Redesigning a minibinder against a Tol-Pal thioesterase

The target is the Tol-Pal system-associated acyl-CoA thioesterase from Rhodospirillaceae.

Target sequence: MGEVRDGWHRLPLRVIYADTDAGGVVYHANYLNFAERARTEMLRAVGIVPQKLYDEDGTLFVVRSAEIDYRAPARLDDALEVRSRVTRFGGASLEIEQQVWRWEHTDSRHLVTILVRLVCVDPQFSPQRVPDRVRDACAPYDATRPEGK

Starting binder: HDDFFRLFREFLEVVREFLDRAEFRPPDPRSRYFRASPSGNTVVEFRVSRDPNGNLRVRIELIDERLRRQ

Predicted complex (target, then binder):
């Protein structure tokens, strides 16, 4: 789900009642759910299915940290685009920049930035190396690659 | 599944609860640290602050000895 364009995975989504408080404003924490859904689709778009990664390789990504910068709120019925790219591969970690944008007729507005650090762990919650197939598959999203490979 | 997936979900629940409380409060210029332990081996630390433009900034960190060097 979503598309890859200019080094970003781009996931469209619509704000619904379940995302908002009584005033129609998206809960601050719900941007993390938008971000998680976008990361799942970003990986699926390149053939990496998180459940299969766990079942077949014993590999799980866990959130080690997140930094969220809230510039402007999203509201009920907004048409959003979550943009995701990889900003760093470590040995056992992966850093992803995610941005929430709102479509406004002829332009879009940047609402939220989320910087996520994931750690790859085994079933015993011990750090393990990010699998090469994940590293290789994410090349289209890798902001650290020269020439936009 | 079980245990790892449960821990991840508990992390998100703690974060959601904390951020929802902060969302409904008056603007707060203070930078604050909050800690919660969704399990005996894991602490979640939150830092809530505002940038120079007044925009809300949140940092969330999972503190677990098994991940200390990560």
């Amino acid at each position: 789900m979503g598309e890859v364009r200019d080094g970003w995975h781009r996931l469209p989504l619509r704000v619904i009642y379940a995302d908002t408080d009584a005033g129609g404003v998206v809960y601050h924490a719900n941007y993390l759910n938008f971000a998680e859904r976008a990361r799942t689709e970003m990986l699926r778009a390149v053939g990496i299915v998180p459940q299969k990664l766990y079942d077949e390789d014993g590999t799980l990504f866990v959130v080690r940290s997140a930094e969220i910068d809230y510039r402007a709120p999203a509201r009920l019925d907004d048409a959003l685009e979550v943009r995701s790219r990889v900003t760093r591969f470590g040995g056992a970690s992966l850093e992803i920049e995610q941005q929430v944008w709102r479509w406004e007729h002829t332009d879009s507005r940047h609402l939220v930035t989320i910087l996520v650090r994931l750690v790859c762990v085994d079933p015993q919650f011990s750090p393990q190396r990010v699998p090469d197939r994940v590293r290789d598959a994410c090349a289209p999203y890798d902001a650290t690659r020269p020439e936009g490979k | 599944h079980d245990d790892f997936f449960r821990l991840f979900r508990e992390f998100l629940e703690v974060v959601r609860e904390f951020l929802d409380r902060a969302e409904f409060r008056p603007p707060d210029p203070r930078s604050r640290y909050f800690r919660a332990s969704p399990s005996g081996n894991t602490v979640v630390e939150f830092r809530v602050s505002r940038d120079p433009n007044g925009n809300l900034r949140v940092r969330i960190e999972l503190i677990d000895e098994r991940l200390r060097r990560q």

All structures and outcomes here are computed predictions, and none was measured experimentally.

Round 1 tried R59F on the binder's third strand, where Arg59 only grazed target Ala66 and Glu67. R59F was expected to strengthen the complex and became the baseline. The ring lay against target Ser65 and Glu67, perhaps covering that strand better in this background.

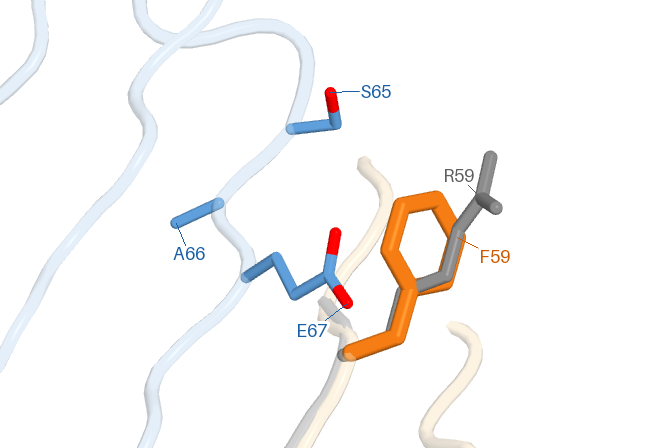
R59F beside target Ser65, Ala66 and Glu67, with old side chains gray, new ones orange and target residues blue. Here and below, any dashes link polar atoms that lie close in one sampled model; a bond that most other predictions lack is treated as absent in the text.

Round 2 combined R16V and D20F in the first helix. Arg16 brushed target Ala29, while Asp20 touched target Tyr27 and hydrogen-bonded to Ala29's backbone. All told, the variant was predicted to bind more weakly and was dropped. Neither new residue found a steady partner and the binder shifted, possibly because the hydrogen bond was gone.

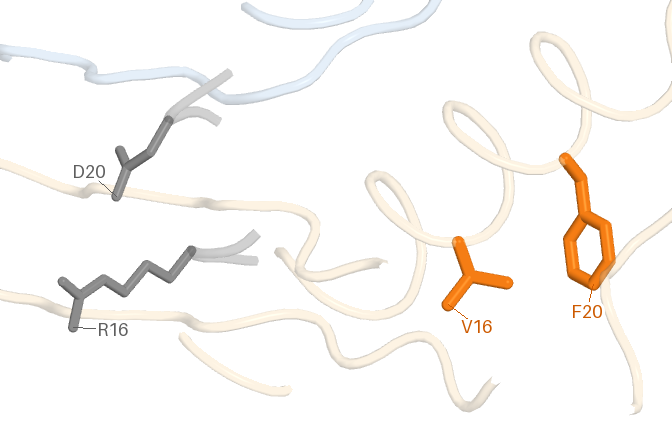
R16V and D20F, with the old binder overlaid on the new pose and no target residue close enough to draw.

Round 3 made F4P, L12K, A22Y and I60T. Phe4 touched target Leu60 and Val62, Ile60 paired backbones with target Ala66, and the other two had no steady contacts. Relative to the baseline, the predicted interaction was stronger, so all four stayed. Pro4 met target Leu60, Pro123 and Phe125, Lys12 formed a salt bridge with target Glu36, and Thr60 added packing against Ala66. Tyr22 remained unengaged. The charge pair plausibly helped, but no replacement was isolated.

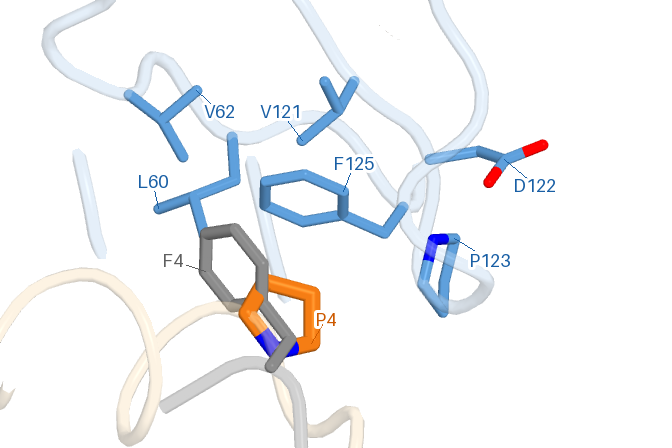
F4P among target Leu60, Val62, Pro123 and Phe125.

Round 4 tried F59R, removing the ring from target Ser65 and Glu67. This was expected to leave binding about the same, and Phe59 stayed. Arginine again only skimmed the strand, but binder Thr60 gained a hydrogen bond to target Ala66. That may have compensated, so phenylalanine's advantage seems to depend on context.

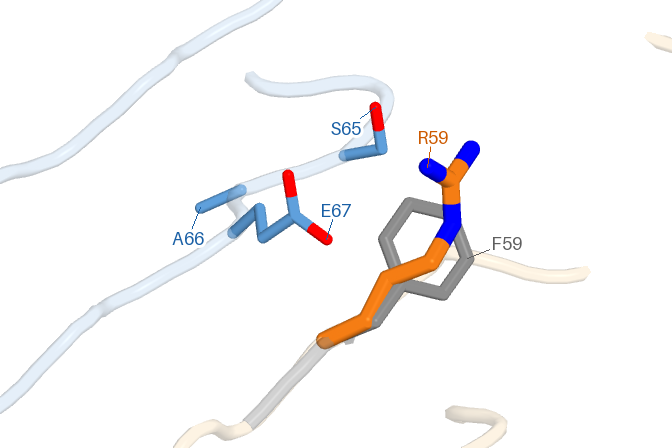
F59R beside target Ser65, Ala66 and Glu67.

Round 5 made V15T, where the helix rested against target Leu32. The variant was predicted to bind far more weakly and was discarded. Threonine still touched Leu32, so the contacts alone don't explain this. It is about valine's size, but burying its hydroxyl against a leucine may be costly.

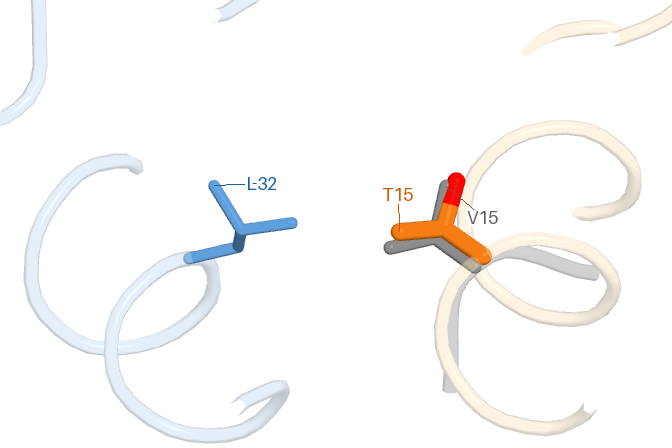
V15T beside target Leu32.

Round 6 paired D20Y with V58K. Asp20 now only grazed target Tyr27, while Val58, on the third strand, paired backbones with target Ile68 and touched Tyr70. Predicted binding fell far below the baseline, which stood. The variant could not be placed reliably. A charge beside those hydrophobic residues is a likely culprit, though both positions changed.

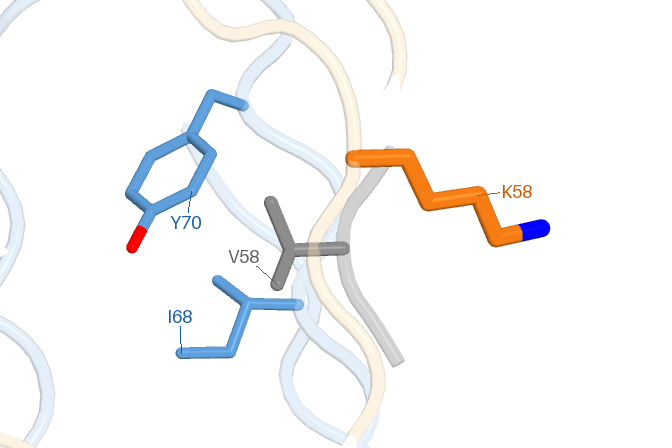
V58K beside target Ile68 and Tyr70.

Round 7 changed the same two residues, with the same starting contacts, through D20M and V58E. The pair was expected to weaken the complex greatly and was dropped. Again no dependable arrangement emerged, suggesting that neither charge suits position 58, although losing Asp20 could also have mattered.

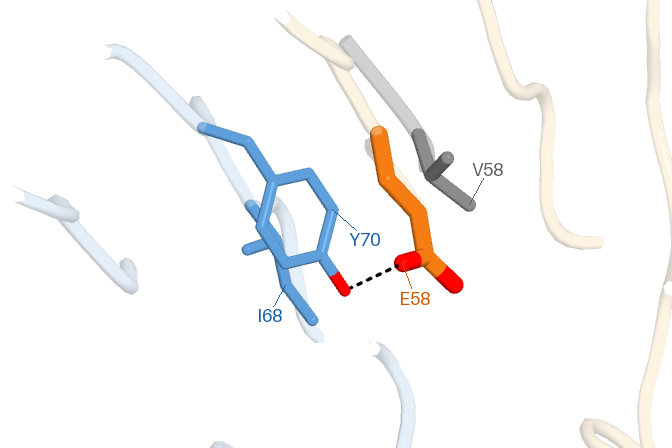
V58E beside target Ile68 and Tyr70.

Round 8 combined P4L, V58Y, R68K and Q70G. Pro4 and Val58 held the contacts described above. In the binder's tail, Arg68 brushed target Arg64, and Gln70 touched target Val119 and Pro127 and hydrogen-bonded to Arg117. All told, predicted binding was much weaker, and nothing was kept. Tyr58 retained the strand pairing and hydrogen-bonded to target Tyr70, but Leu4 missed Pro123 and both new tail residues lost contact. Those losses may have outweighed the extra bond.

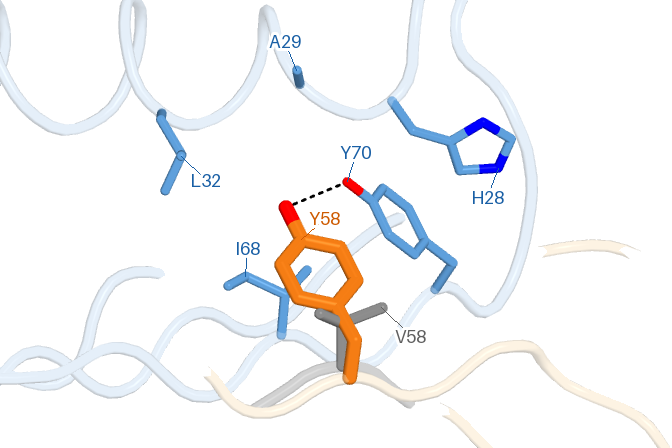
V58Y among target His28, Ala29, Leu32, Ile68 and Tyr70.

Round 9 tried L67D in the tail, where leucine lay against target Arg64 and Phe125 and made a backbone hydrogen bond to Arg64. The modelled interaction was far weaker than the baseline's, so Leu67 stayed. Aspartate held no steady contact despite the nearby arginine, and binder Pro4 lost target Pro123 and Phe125. This patch apparently needs nonpolar cover more than an opposite charge.

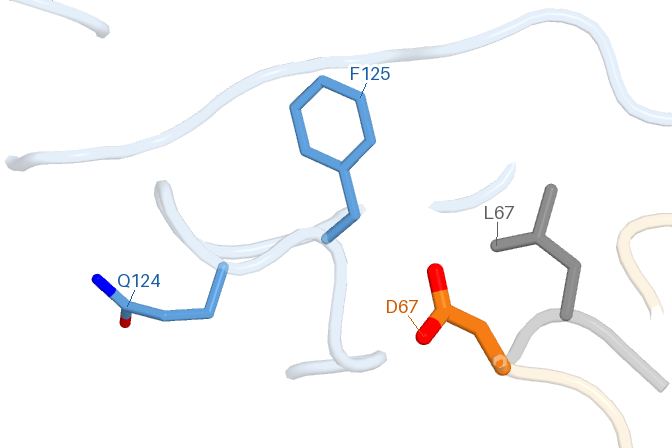
L67D near target Gln124 and Phe125, with the old binder overlaid on the new pose.

Round 10 made D2T, F5Y, R57Q and F59P. Asp2 grazed target Pro123, and Phe5 touched target Tyr54 and Leu60. Arg57 salt-bridged to target Asp69, and both it and Phe59 touched Glu67. The set was expected to weaken the complex sharply and was rejected. Its placement was uncertain. Proline may have distorted the pairing strand, and glutamine cannot make a salt bridge, but the effects can't be separated.

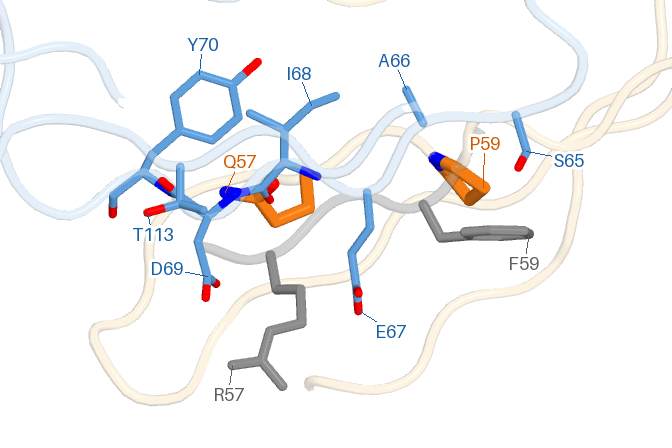
R57Q and F59P along target Ser65 to Tyr70, with the variant overlaid on the earlier pose.

Round 11 combined N55L and F59R on the third strand. Asn55 touched target Arg71, and Phe59 covered Ser65 and Glu67. The variant was predicted to bind about as well, so the baseline stood. Leu55 kept the Arg71 contact and Arg59 behaved as in round 4, suggesting some tolerance at both positions.

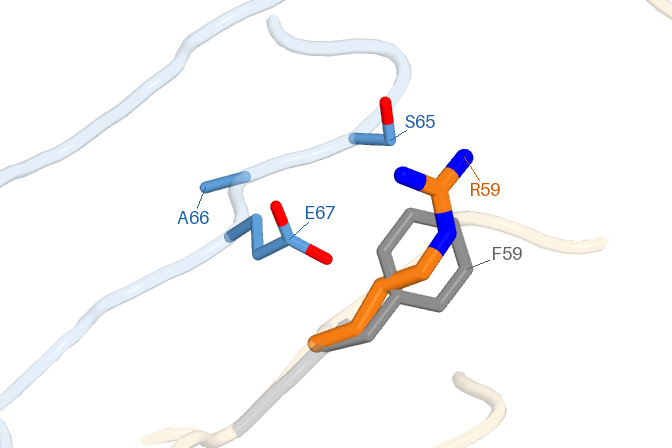
F59R beside target Ser65, Ala66 and Glu67.

Round 12 tried D51T and L62H. Asp51, on the second strand, sat near the like-charged target Asp69, while Leu62, on the third, paired backbones with target Arg64. Relative to the baseline, predicted binding was stronger, and both were carried forward. Thr51 only grazed Asp69, while His62 kept the pairing and leaned against Arg64 and Phe125. Less repulsion, the added ring contacts or both could be responsible.

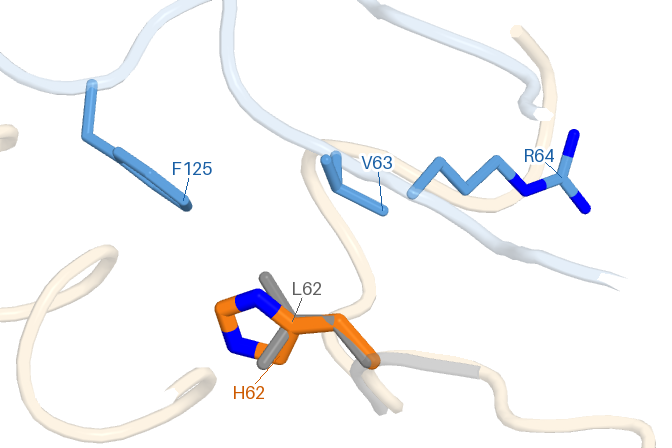
L62H beside target Val63, Arg64 and Phe125.

Round 13 made R68E in the tail, where Arg68 now formed a backbone hydrogen bond to target Arg64. The complex was expected to be essentially unchanged, and Arg68 stayed. Glutamate kept the same bond, which probably explains why reversing the charge mattered so little.

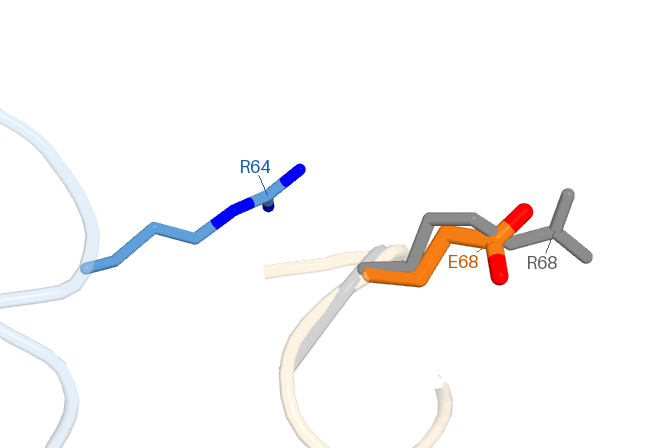
R68E beside target Arg64.

Round 14 combined F5I, L7N, D20N and V58A. On the target, Phe5 touched Tyr54 and Leu60, Leu7 touched Phe125, Asp20 brushed Tyr27 and Ala29, and Val58 lay against Ile68 and Tyr70. All told, the variant was predicted to bind far more weakly and was dropped. No trustworthy pose emerged, perhaps because three hydrophobic contacts became smaller or more polar at once.

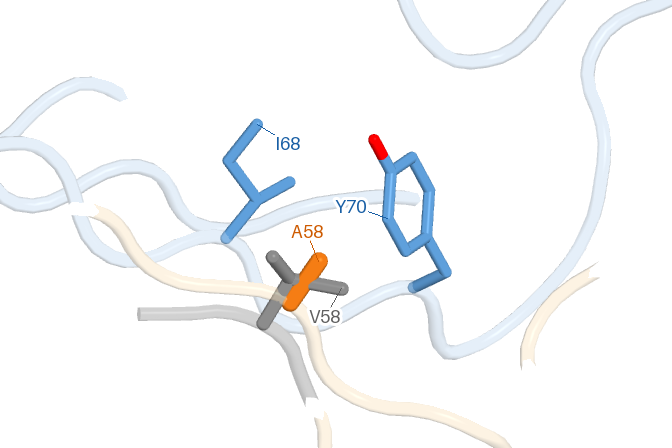
V58A beside target Ile68 and Tyr70.

Round 15 made F8W, R16M, E61D and L67Q. On the target, Phe8 touched Val62 and Val63, Arg16 touched Ala29, Glu61 salt-bridged to Arg64, and Leu67 covered Arg64, Val119 and Phe125. The predicted interaction was much weaker than the baseline's, and the set was discarded. Its position was uncertain. A polar residue at 67 echoes round 9, but the bulkier ring or shorter acid might also have hurt.

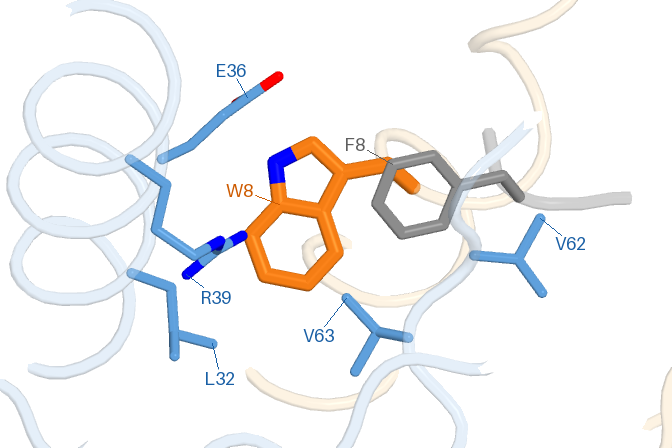
F8W among target Leu32, Glu36, Arg39, Val62 and Val63.

Round 16 tried P26V at a loop residue with no steady target contact. It was expected to make little difference to binding and was not adopted. Valine made no contact either, as fits a position away from the interface.

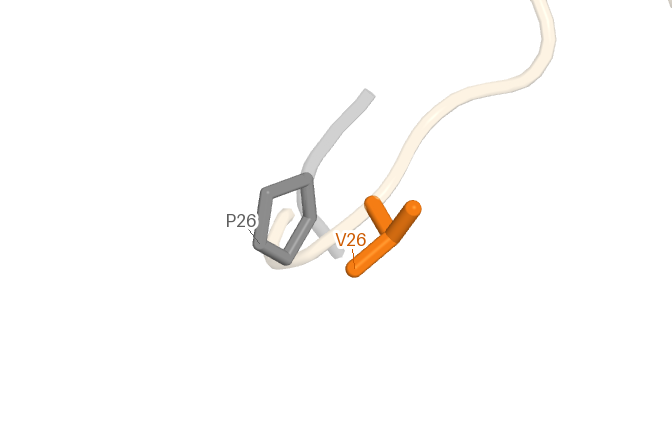
P26V, with no target residue close enough to draw.

Round 17 made L19A, where the helix lay against target His28 and Ala29. The variant was predicted to bind far more weakly, so Leu19 stayed. Alanine hardly reached His28, and more distant contacts with target Val62, Pro123 and Phe125 disappeared. Leucine's bulk probably helps seat the whole helix.

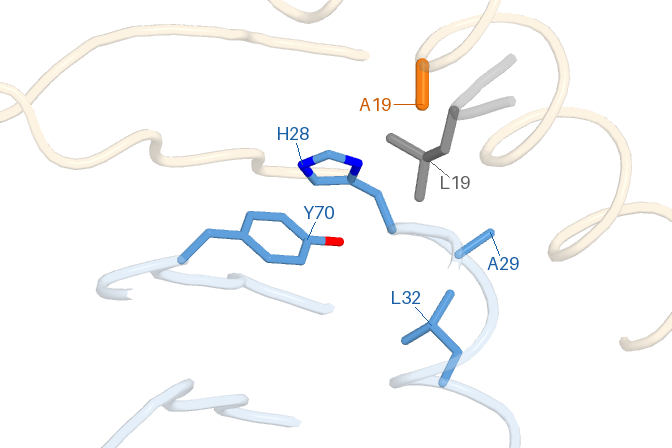
L19A among target His28, Ala29, Leu32 and Tyr70.

Round 18 combined D2V, F5W, V58E and R66M. On the target, Asp2 skimmed Pro123 through Phe125, Phe5 touched Tyr54 and Leu60, Val58 met Ile68 and Tyr70, and Arg66 touched Phe125. Predicted binding was far weaker than the baseline's, and the set was dropped. As with the earlier charges at 58, no reliable pose emerged, though the other replacements may have contributed.

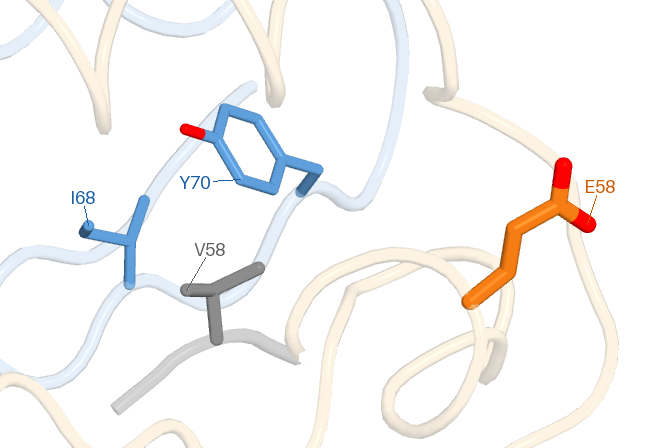
V58E beside target Ile68 and Tyr70, with the variant overlaid on the earlier pose.

The best design came from round 12 and carried F4P, L12K, A22Y, D51T, R59F, I60T and L62H. It was predicted to bind far better than the starting binder, with a confidently modelled interface.

Final binder: HDDPFRLFREFKEVVREFLDRYEFRPPDPRSRYFRASPSGNTVVEFRVSRTPNGNLRVFTEHIDERLRRQ

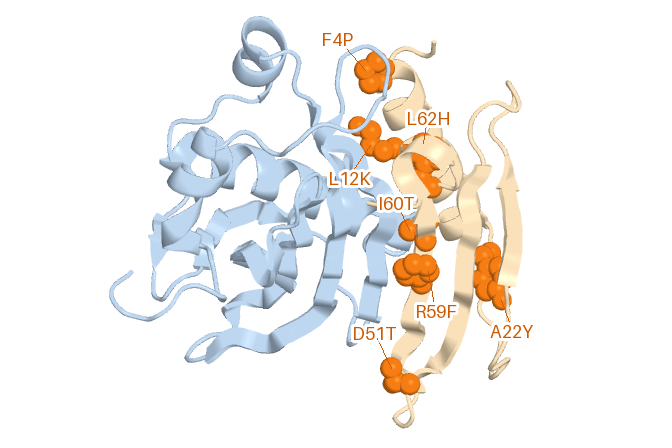
The final complex, with the target pale blue, the binder pale orange and changed side chains as orange spheres.

The predictions favor a binder whose residues 56, 58, 60 and 62 pair backbones with target Tyr70, Ile68, Ala66 and Arg64. Along that strand, they favor keeping valine at 58, with Arg57 and Glu61 opposite target Asp69 and Arg64. Every variant changing Val58 fared far worse, though always alongside other replacements.

The clearest evidence supports three hydrophobic binder residues: Val15 against target Leu32, Leu19 against His28 and Ala29, and Leu67 against Phe125 and its neighbors. Binder Pro4, Phe5, Leu7 and Phe8 supply further nonpolar cover. Lys12 facing target Glu36, a neutral residue at 51 and His62 beside target Phe125 were favored only within combinations. Binder positions 26, 55 and 68 tolerated the changes tried, and 59 eventually accepted arginine or phenylalanine. The predictions argue against polarity at 15 or 67, shrinking 19 and, less certainly, a charge at 58 or proline in the pairing strand.